Side-chain swaps in a minibinder against a colicin-like immunity protein

The target is a self-protective colicin-like immunity protein, or possibly one domain of it.

Target sequence: MSEKFSSLNEAIMNLVEKIRLADDLNKEDIDDLYLQLEKFCDLYEGEEVVPKETAYGFFVLHDNLEGALKHTSGSDLKLISNVNSKVNEYIERIF

Starting minibinder, 93 residues: SSSGERVAVPLSAARLFESEARYLAGTDIEVGAEAFADVEVDPDDEDDVSALAERMVRYFSERVGPLPYFLFPILKRIGRRIIVKAGRAERAQ

Modelled complex:
């Protein structure tokens, strides 16, 4: 069960780690997150439950993206805003 | 390990690690980051870094309250990055 979603959880942790440490987000991590989110949505279409670890990962990711929007400026703001919007779209598809 | 000289991790890095533990636990309780002030690490030795991060996760998790087990990987991972960045910064001085 946890092995089935380990790639999504890893992709989430990669972004959260960089946001928490104020590191630059890179395209590779973002693209991998979108890929894993798309795979998760495909698997969970019509499902009523999600794994607890993954659900908590979504909350942490969302919280950190929202926090980054408040504390980031310039070109990084546009990047983070796009990521936040895209993640919210996936969350709406899942729930 | 094989790489370089061990360096002292500054108190500010230990406090940042503690802050991440408090965030994940949902608490404001300070939990004694001073216990890790000036603990030495080789920031290029993955095993040395991981051992220190594990020590710190165990220490903080006992004091912030039991962290759910599925949160340990993200805290350890954030902590490892804090240790590596701080240790490399200390080595460069």
């Amino acid at each position: 069960m946890s092995e089935k979603f380990s790639s999504l959880n890893e992709a989430i942790m990669n972004l959260v780690e960089k946001i928490r440490l104020a590191d630059d987000l890179n395209k590779e991590d973002i693209d991998d997150l979108y890929l894993q989110l798309e795979k998760f949505c495909d698997l969970y279409e019509g499902e009523e439950v999600v794994p607890k670890e993954t659900a908590y990962g979504f909350f942490v990711l969302h919280d950190n993206l929202e926090g980054a929007l408040k504390h980031t400026s310039g070109s990084d703001l546009k990047l983070i805003s796009n990521v936040n919007s895209k993640v919210n779209e996936y969350i709406e598809r899942i729930f | 390990s094989s790489s370089g000289e061990r360096v002292a991790v500054p108190l500010s890095a230990a406090r940042l690690f503690e802050s991440e533990a408090r965030y994940l636990a949902g608490t404001d309780i300070e939990v004694g980051a001073e216990a890790f002030a000036d603990v030495e690490v080789d920031p290029d030795d993955e095993d040395d870094v991981s051992a220190l991060a594990e020590r710190m996760v165990r220490y903080f998790s006992e004091r912030v309250g039991p962290l759910p087990y599925f949160l340990f990987p993200i805290l350890k991972r954030i902590g490892r990055r804090i240790i590596v960045k701080a240790g490399r910064a200390e080595r460069a001085q």

The target's site is mostly helical, mixing nonpolar side chains such as Met13, Val16 and Leu21 with charged ones such as Glu10, Glu17 and Arg20. Nothing here is measured: structures and binding effects alike are a model's predictions.

Each round alters the working design, meaning the best binder so far. Swapped residues always belong to the binder.

Problem: Round 1 swaps Ile82 to Ser in helix 3. The starting design has no reliable placement on the target, so its contacts are unknown. Does a small polar residue help?

Solution: The swap is predicted to diminish binding and is dropped. The placement stays uncertain, leaving no contacts to explain why.

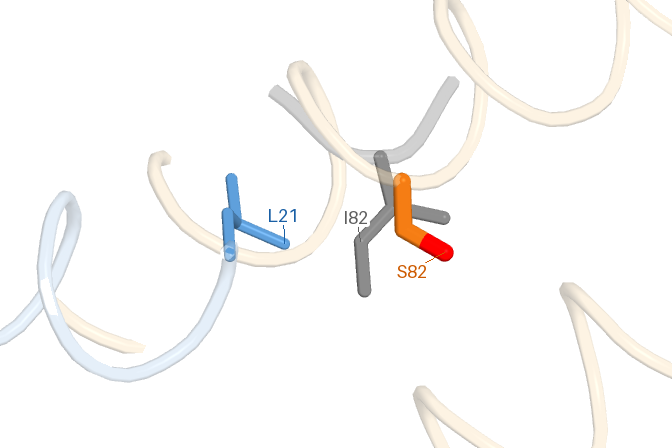
Ile82 to Ser near target Leu21, with the old side chain gray, the new one orange and the target's residues blue. Each close-up shows one of several predicted models, with close polar atoms joined by dashes; the description keeps to bonds found in a majority of the models.

Problem: Round 2 pairs Tyr23 to Gln in helix 1 with Phe70 to Lys in helix 3. What follows from replacing both aromatic rings?

Solution: The predicted effect is negative, so both rings stay. Without a trustworthy complex, neither swap can be singled out.

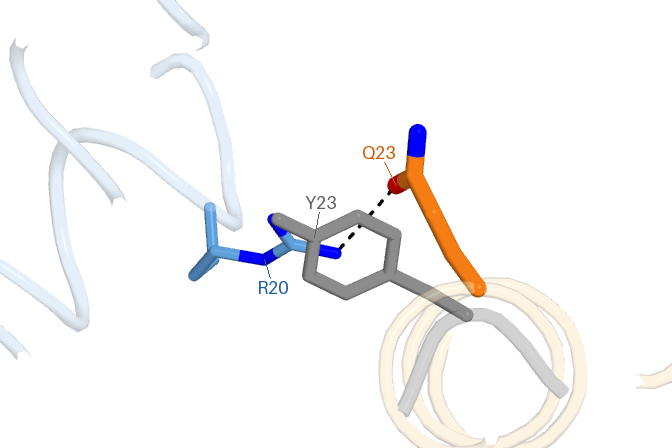
Tyr23 to Gln near target Arg20, with the old binder overlaid on the new pose.

Problem: Round 3 swaps Glu20 to Ala in helix 1. What does trimming this acid do?

Solution: It is predicted to diminish binding, and Glu20 stays. The docking remains unresolved, as does the cause.

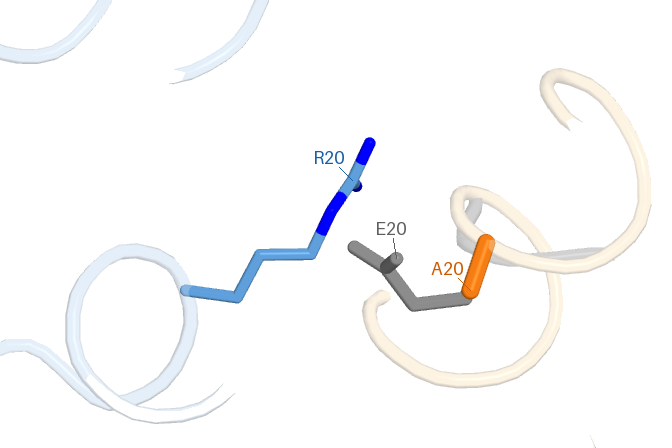
Glu20 to Ala near target Arg20, with the old binder overlaid on the new pose.

Problem: Round 4 swaps Ile74 to Leu in helix 3. Does moving a methyl branch matter?

Solution: It is predicted to boost binding greatly, and Leu74 enters the working design. The binder now has a definite placement, with Leu74 against target Met13 and Val16. Leucine branches farther from the backbone, which probably suits both the helix and this nonpolar patch.

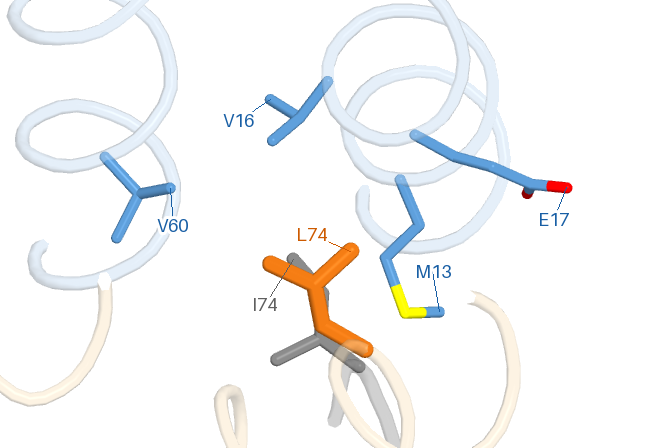
Ile74 to Leu among target Met13, Val16, Glu17 and Val60.

Problem: Round 5 swaps Ile78 to Arg in helix 3, where isoleucine rests against target Arg20. How does a long, basic side chain fare?

Solution: The predicted effect is strongly negative, so Ile78 stays. The binder loses its clear placement, plausibly because a positive charge now faces another.

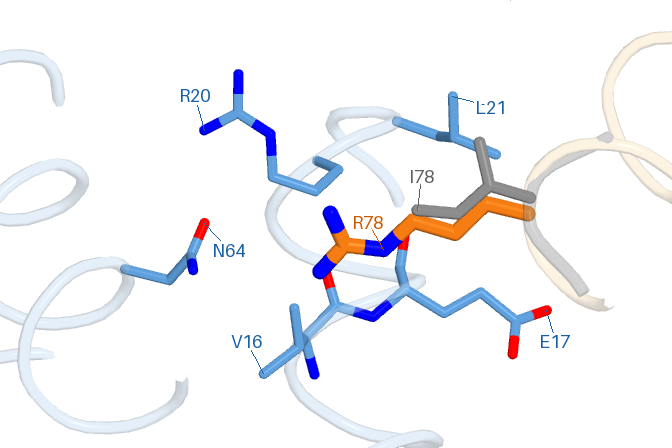
Ile78 to Arg, overlaid on the earlier pose, near target Glu17, Arg20 and Leu21.

Problem: Round 6 swaps Ile78 to Lys at that same contact with target Arg20. What about a slimmer base?

Solution: Lysine is predicted to diminish binding sharply and is discarded. Again no dependable pose emerges, suggesting that this position needs nonpolar packing or cannot tolerate positive charge.

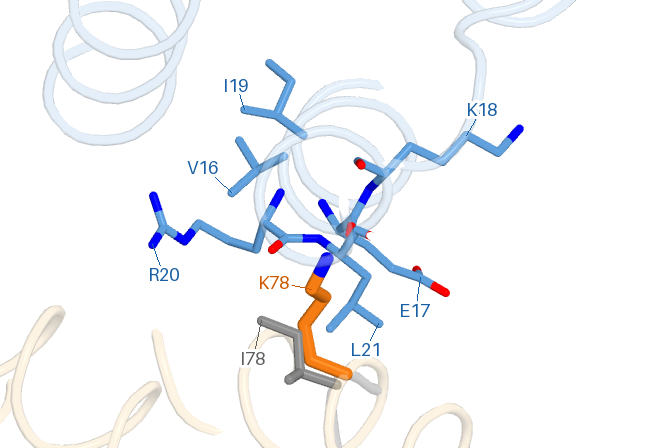
Ile78 to Lys, overlaid on the earlier pose, near target Glu17, Arg20 and Leu21.

Problem: Round 7 swaps Pro73 to Glu in helix 3, where proline touches target Met13. What does a flexible acid do here?

Solution: The predicted effect is positive, and Glu73 is carried forward. It touches target Phe5 as well as Met13. Binder Tyr69 also reaches Phe5, and the backbone of binder Phe70 hydrogen-bonds to target Glu53. Removing proline may let the helix's first turns settle against the target.

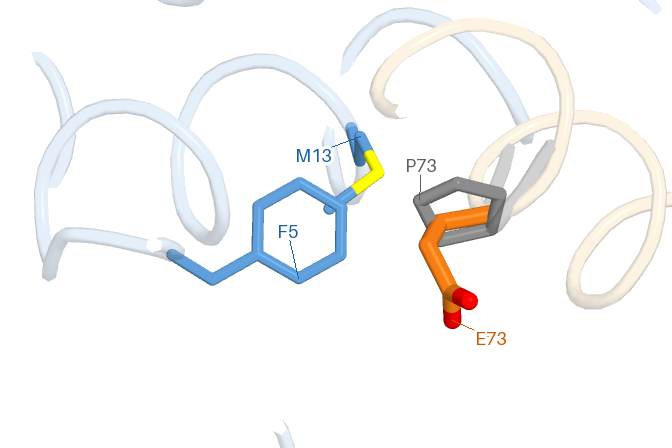
Pro73 to Glu beside target Phe5 and Met13.

Problem: Round 8 swaps Arg81 to Tyr in helix 3. Arginine lies against target Glu17, Lys18 and Leu21, forming salt bridges with Glu17 and Asp23. How does a ring compare?

Solution: It is predicted to diminish binding greatly, so Arg81 stays. Tyrosine touches only Leu21. Binder Arg77 and Ile78 lose their packing against Glu17, and binder Lys85 its salt bridge to Asp23. The rigid ring probably disturbs its neighbours.

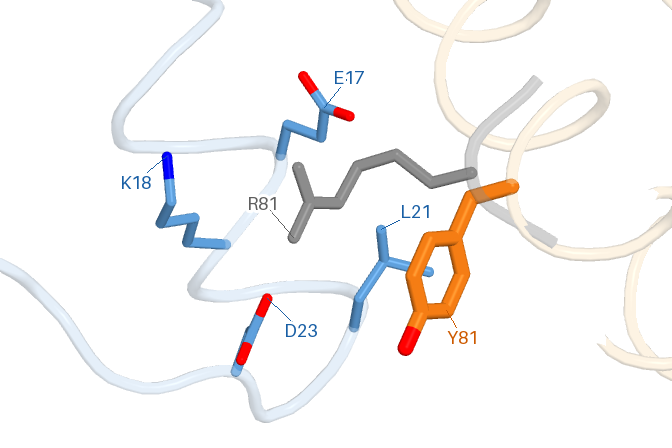
Arg81 to Tyr near target Glu17, Lys18, Leu21 and Asp23.

Problem: Round 9 swaps Leu74 to Pro, where leucine meets target Met13 and Val16. How does this cyclic residue fare?

Solution: The predicted effect is strongly negative, and Leu74 remains. The binder can no longer be placed reliably. Proline lacks a backbone NH and leucine's reach, so it likely distorts the helix and leaves the patch uncovered.

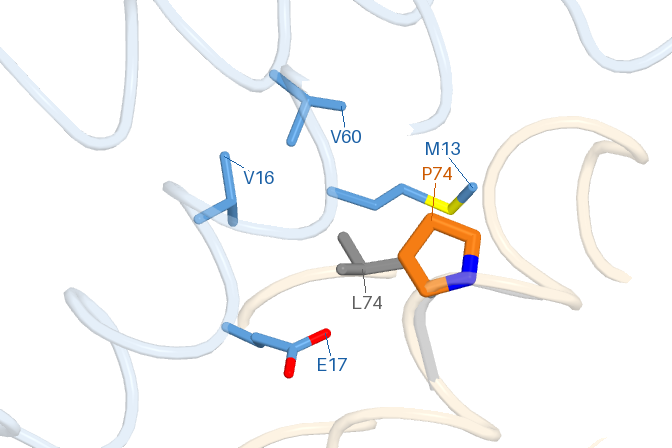
Leu74 to Pro, overlaid on the earlier pose, near target Met13 and Val16.

Problem: Round 10 combines Glu73 to Gln with Leu74 to Ile. Both old residues touch target Met13, with Glu73 also on Phe5 and Leu74 on Val16. Do conservative swaps register?

Solution: Together they are predicted to diminish binding sharply, and neither is kept. Ile74 retains leucine's partners, but binder Gln73 and Tyr69 leave target Phe5, and binder Leu24 leaves target Arg20. New contacts with target Glu53 and Tyr56 suggest a shifted fit. Round 4 casts suspicion on isoleucine, though glutamine may contribute.

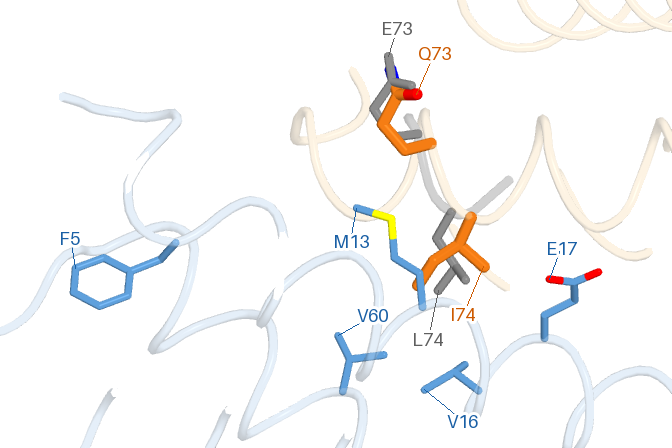
Leu74 to Ile and Glu73 to Gln near target Phe5, Met13 and Val16.

Problem: Round 11 swaps Arg77 to Leu in helix 3. Arginine forms salt bridges with target Glu10 and Glu17, hydrogen-bonds to Asn14, and lies against Met13 and Glu17. What does a purely nonpolar residue offer?

Solution: The predicted effect is large and negative, so Arg77 stays. Leucine still touches Met13 and Glu17 but makes none of the polar bonds, which this acidic stretch probably needs.

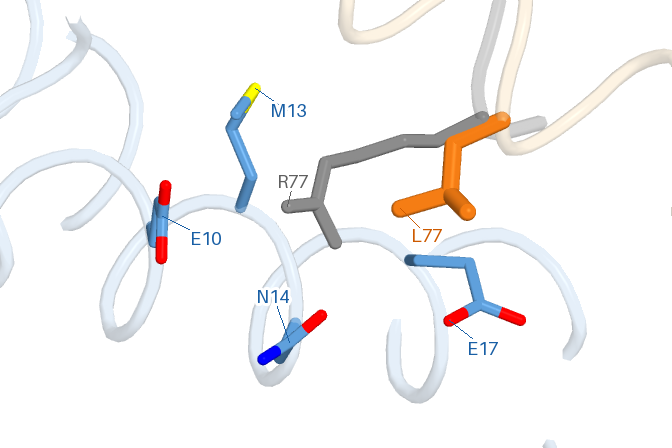
Arg77 to Leu among target Glu10, Met13, Asn14 and Glu17.

Problem: Round 12 joins Glu73 to Met with Arg81 to Tyr. Glu73 touches target Phe5 and Met13, while Arg81 bridges to target Glu17 and Asp23. How does the combination behave?

Solution: It is predicted to diminish binding and is dropped. Met73 touches only Met13. Tyr81 meets target Leu21 and hydrogen-bonds to Asp23, but binder Lys85 again loses its bridge. The setback is milder than with tyrosine alone, so methionine may partly compensate.

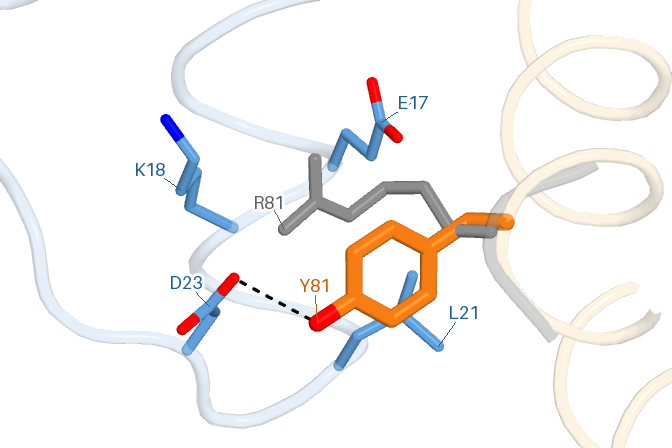
Arg81 to Tyr beside target Glu17, Lys18, Leu21 and Asp23.

Problem: Round 13 swaps Tyr69 to Leu and Ile82 to Tyr, both in helix 3. The old residues touch target Phe5 and Leu21, respectively. What happens when one position loses a ring and the other gains one?

Solution: The predicted effect is negative, and the working design stands. Both contacts survive and Leu69 adds target Glu3, but the salt bridges from binder Arg77 to target Glu17 and from binder Lys85 to target Asp23 disappear. Either swap might nudge the helix.

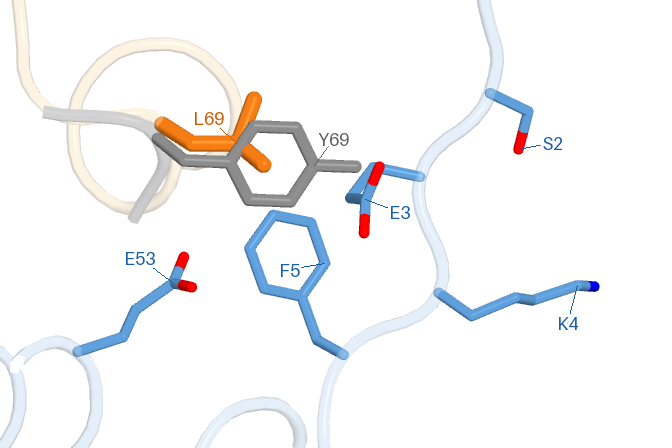
Tyr69 to Leu near target Glu3, Phe5 and Glu53.

Problem: Round 14 combines Glu20 to Asn with Tyr69 to Pro. Binder Glu20 lies against target Arg20 in a salt bridge, and Tyr69 touches target Phe5. What do these shorter residues do?

Solution: The pair is predicted to boost binding, and both join the working design. Asn20 touches and hydrogen-bonds to Arg20, and Pro69 keeps the Phe5 contact, although binder Phe70 loses its backbone bond to target Glu53. Proline often suits the start of a helix, but neither swap is tested alone.

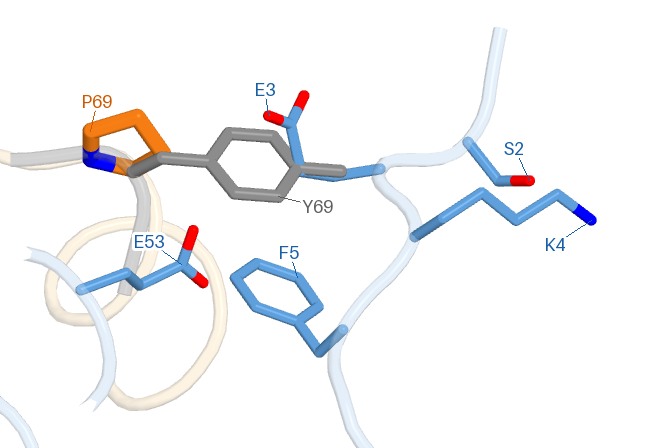
Tyr69 to Pro near target Glu3, Phe5 and Glu53.

Problem: Round 15 pairs Arg81 to Ser with Ile82 to Tyr. Both old residues touch target Leu21, and Arg81 bridges to Glu17 and Asp23. Does redistributing their bulk help?

Solution: The predicted effect is negative, so neither is kept. Both still touch Leu21, and Ser81 hydrogen-bonds to Glu17 in place of the bridges. Binder Arg77 loses its bond to target Asn14 and its packing against Glu17. These contacts do not reveal which swap is responsible.

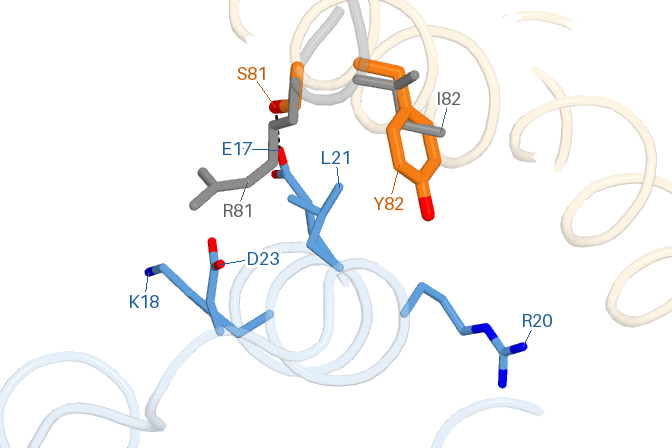
Arg81 to Ser and Ile82 to Tyr near target Glu17, Leu21 and Asp23.

Problem: Round 16 swaps Arg81 to Asn, again where arginine engages target Glu17, Leu21 and Asp23. How does a neutral amide compare?

Solution: Predicted binding is essentially unchanged, and the working design keeps Arg81. Asn81 hydrogen-bonds to Glu17 and touches Leu21, so the salt bridges here seem dispensable. Serine makes the same contacts, which hints that Tyr82 is the burden in round 15.

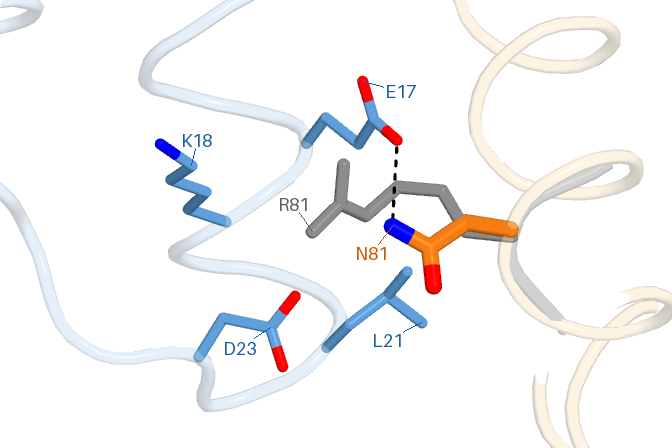
Arg81 to Asn near target Glu17, Lys18, Leu21 and Asp23.

The best design overall comes from round 14 and carries Glu20 to Asn, Tyr69 to Pro, Pro73 to Glu and Ile74 to Leu. It has a confidently modelled interface and is predicted to bind far better than the start.

Final sequence: SSSGERVAVPLSAARLFESNARYLAGTDIEVGAEAFADVEVDPDDEDDVSALAERMVRYFSERVGPLPPFLFELLKRIGRRIIVKAGRAERAQ

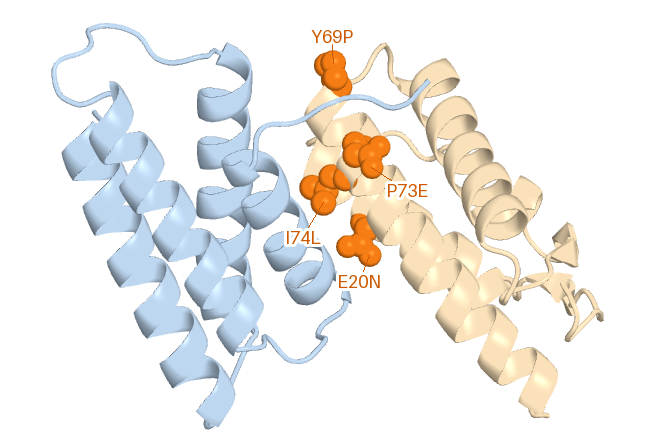
The final complex, with the target pale blue, the binder pale orange and side chains that differ from the start as orange spheres.

The predictions favor a binder whose helix 3 lays nonpolar side chains along the target: Leu74 on target Met13 and Val16, Ile78 against target Glu17 and Arg20, and Ile82 on target Leu21. Binder Phe70, never swapped alone, covers a broad patch including target Ile12, Met13, Tyr56 and Val60.

Beside that strip, they favor arginine at 77, facing target Glu10, Asn14 and Glu17, and arginine or asparagine at 81, bonding to Glu17, while binder Lys85 pairs with target Asp23. Binder Pro69 and Glu73 cover target Phe5, and Asn20, Tyr23 and Leu24 of helix 1 gather around target Arg20, though Asn20 and Pro69 are supported only as a pair.

The predictions argue against isoleucine or proline at 74, proline at 73, leucine at 77, positive charge at 78, alanine at 20, and tyrosine at 81 and perhaps at 82.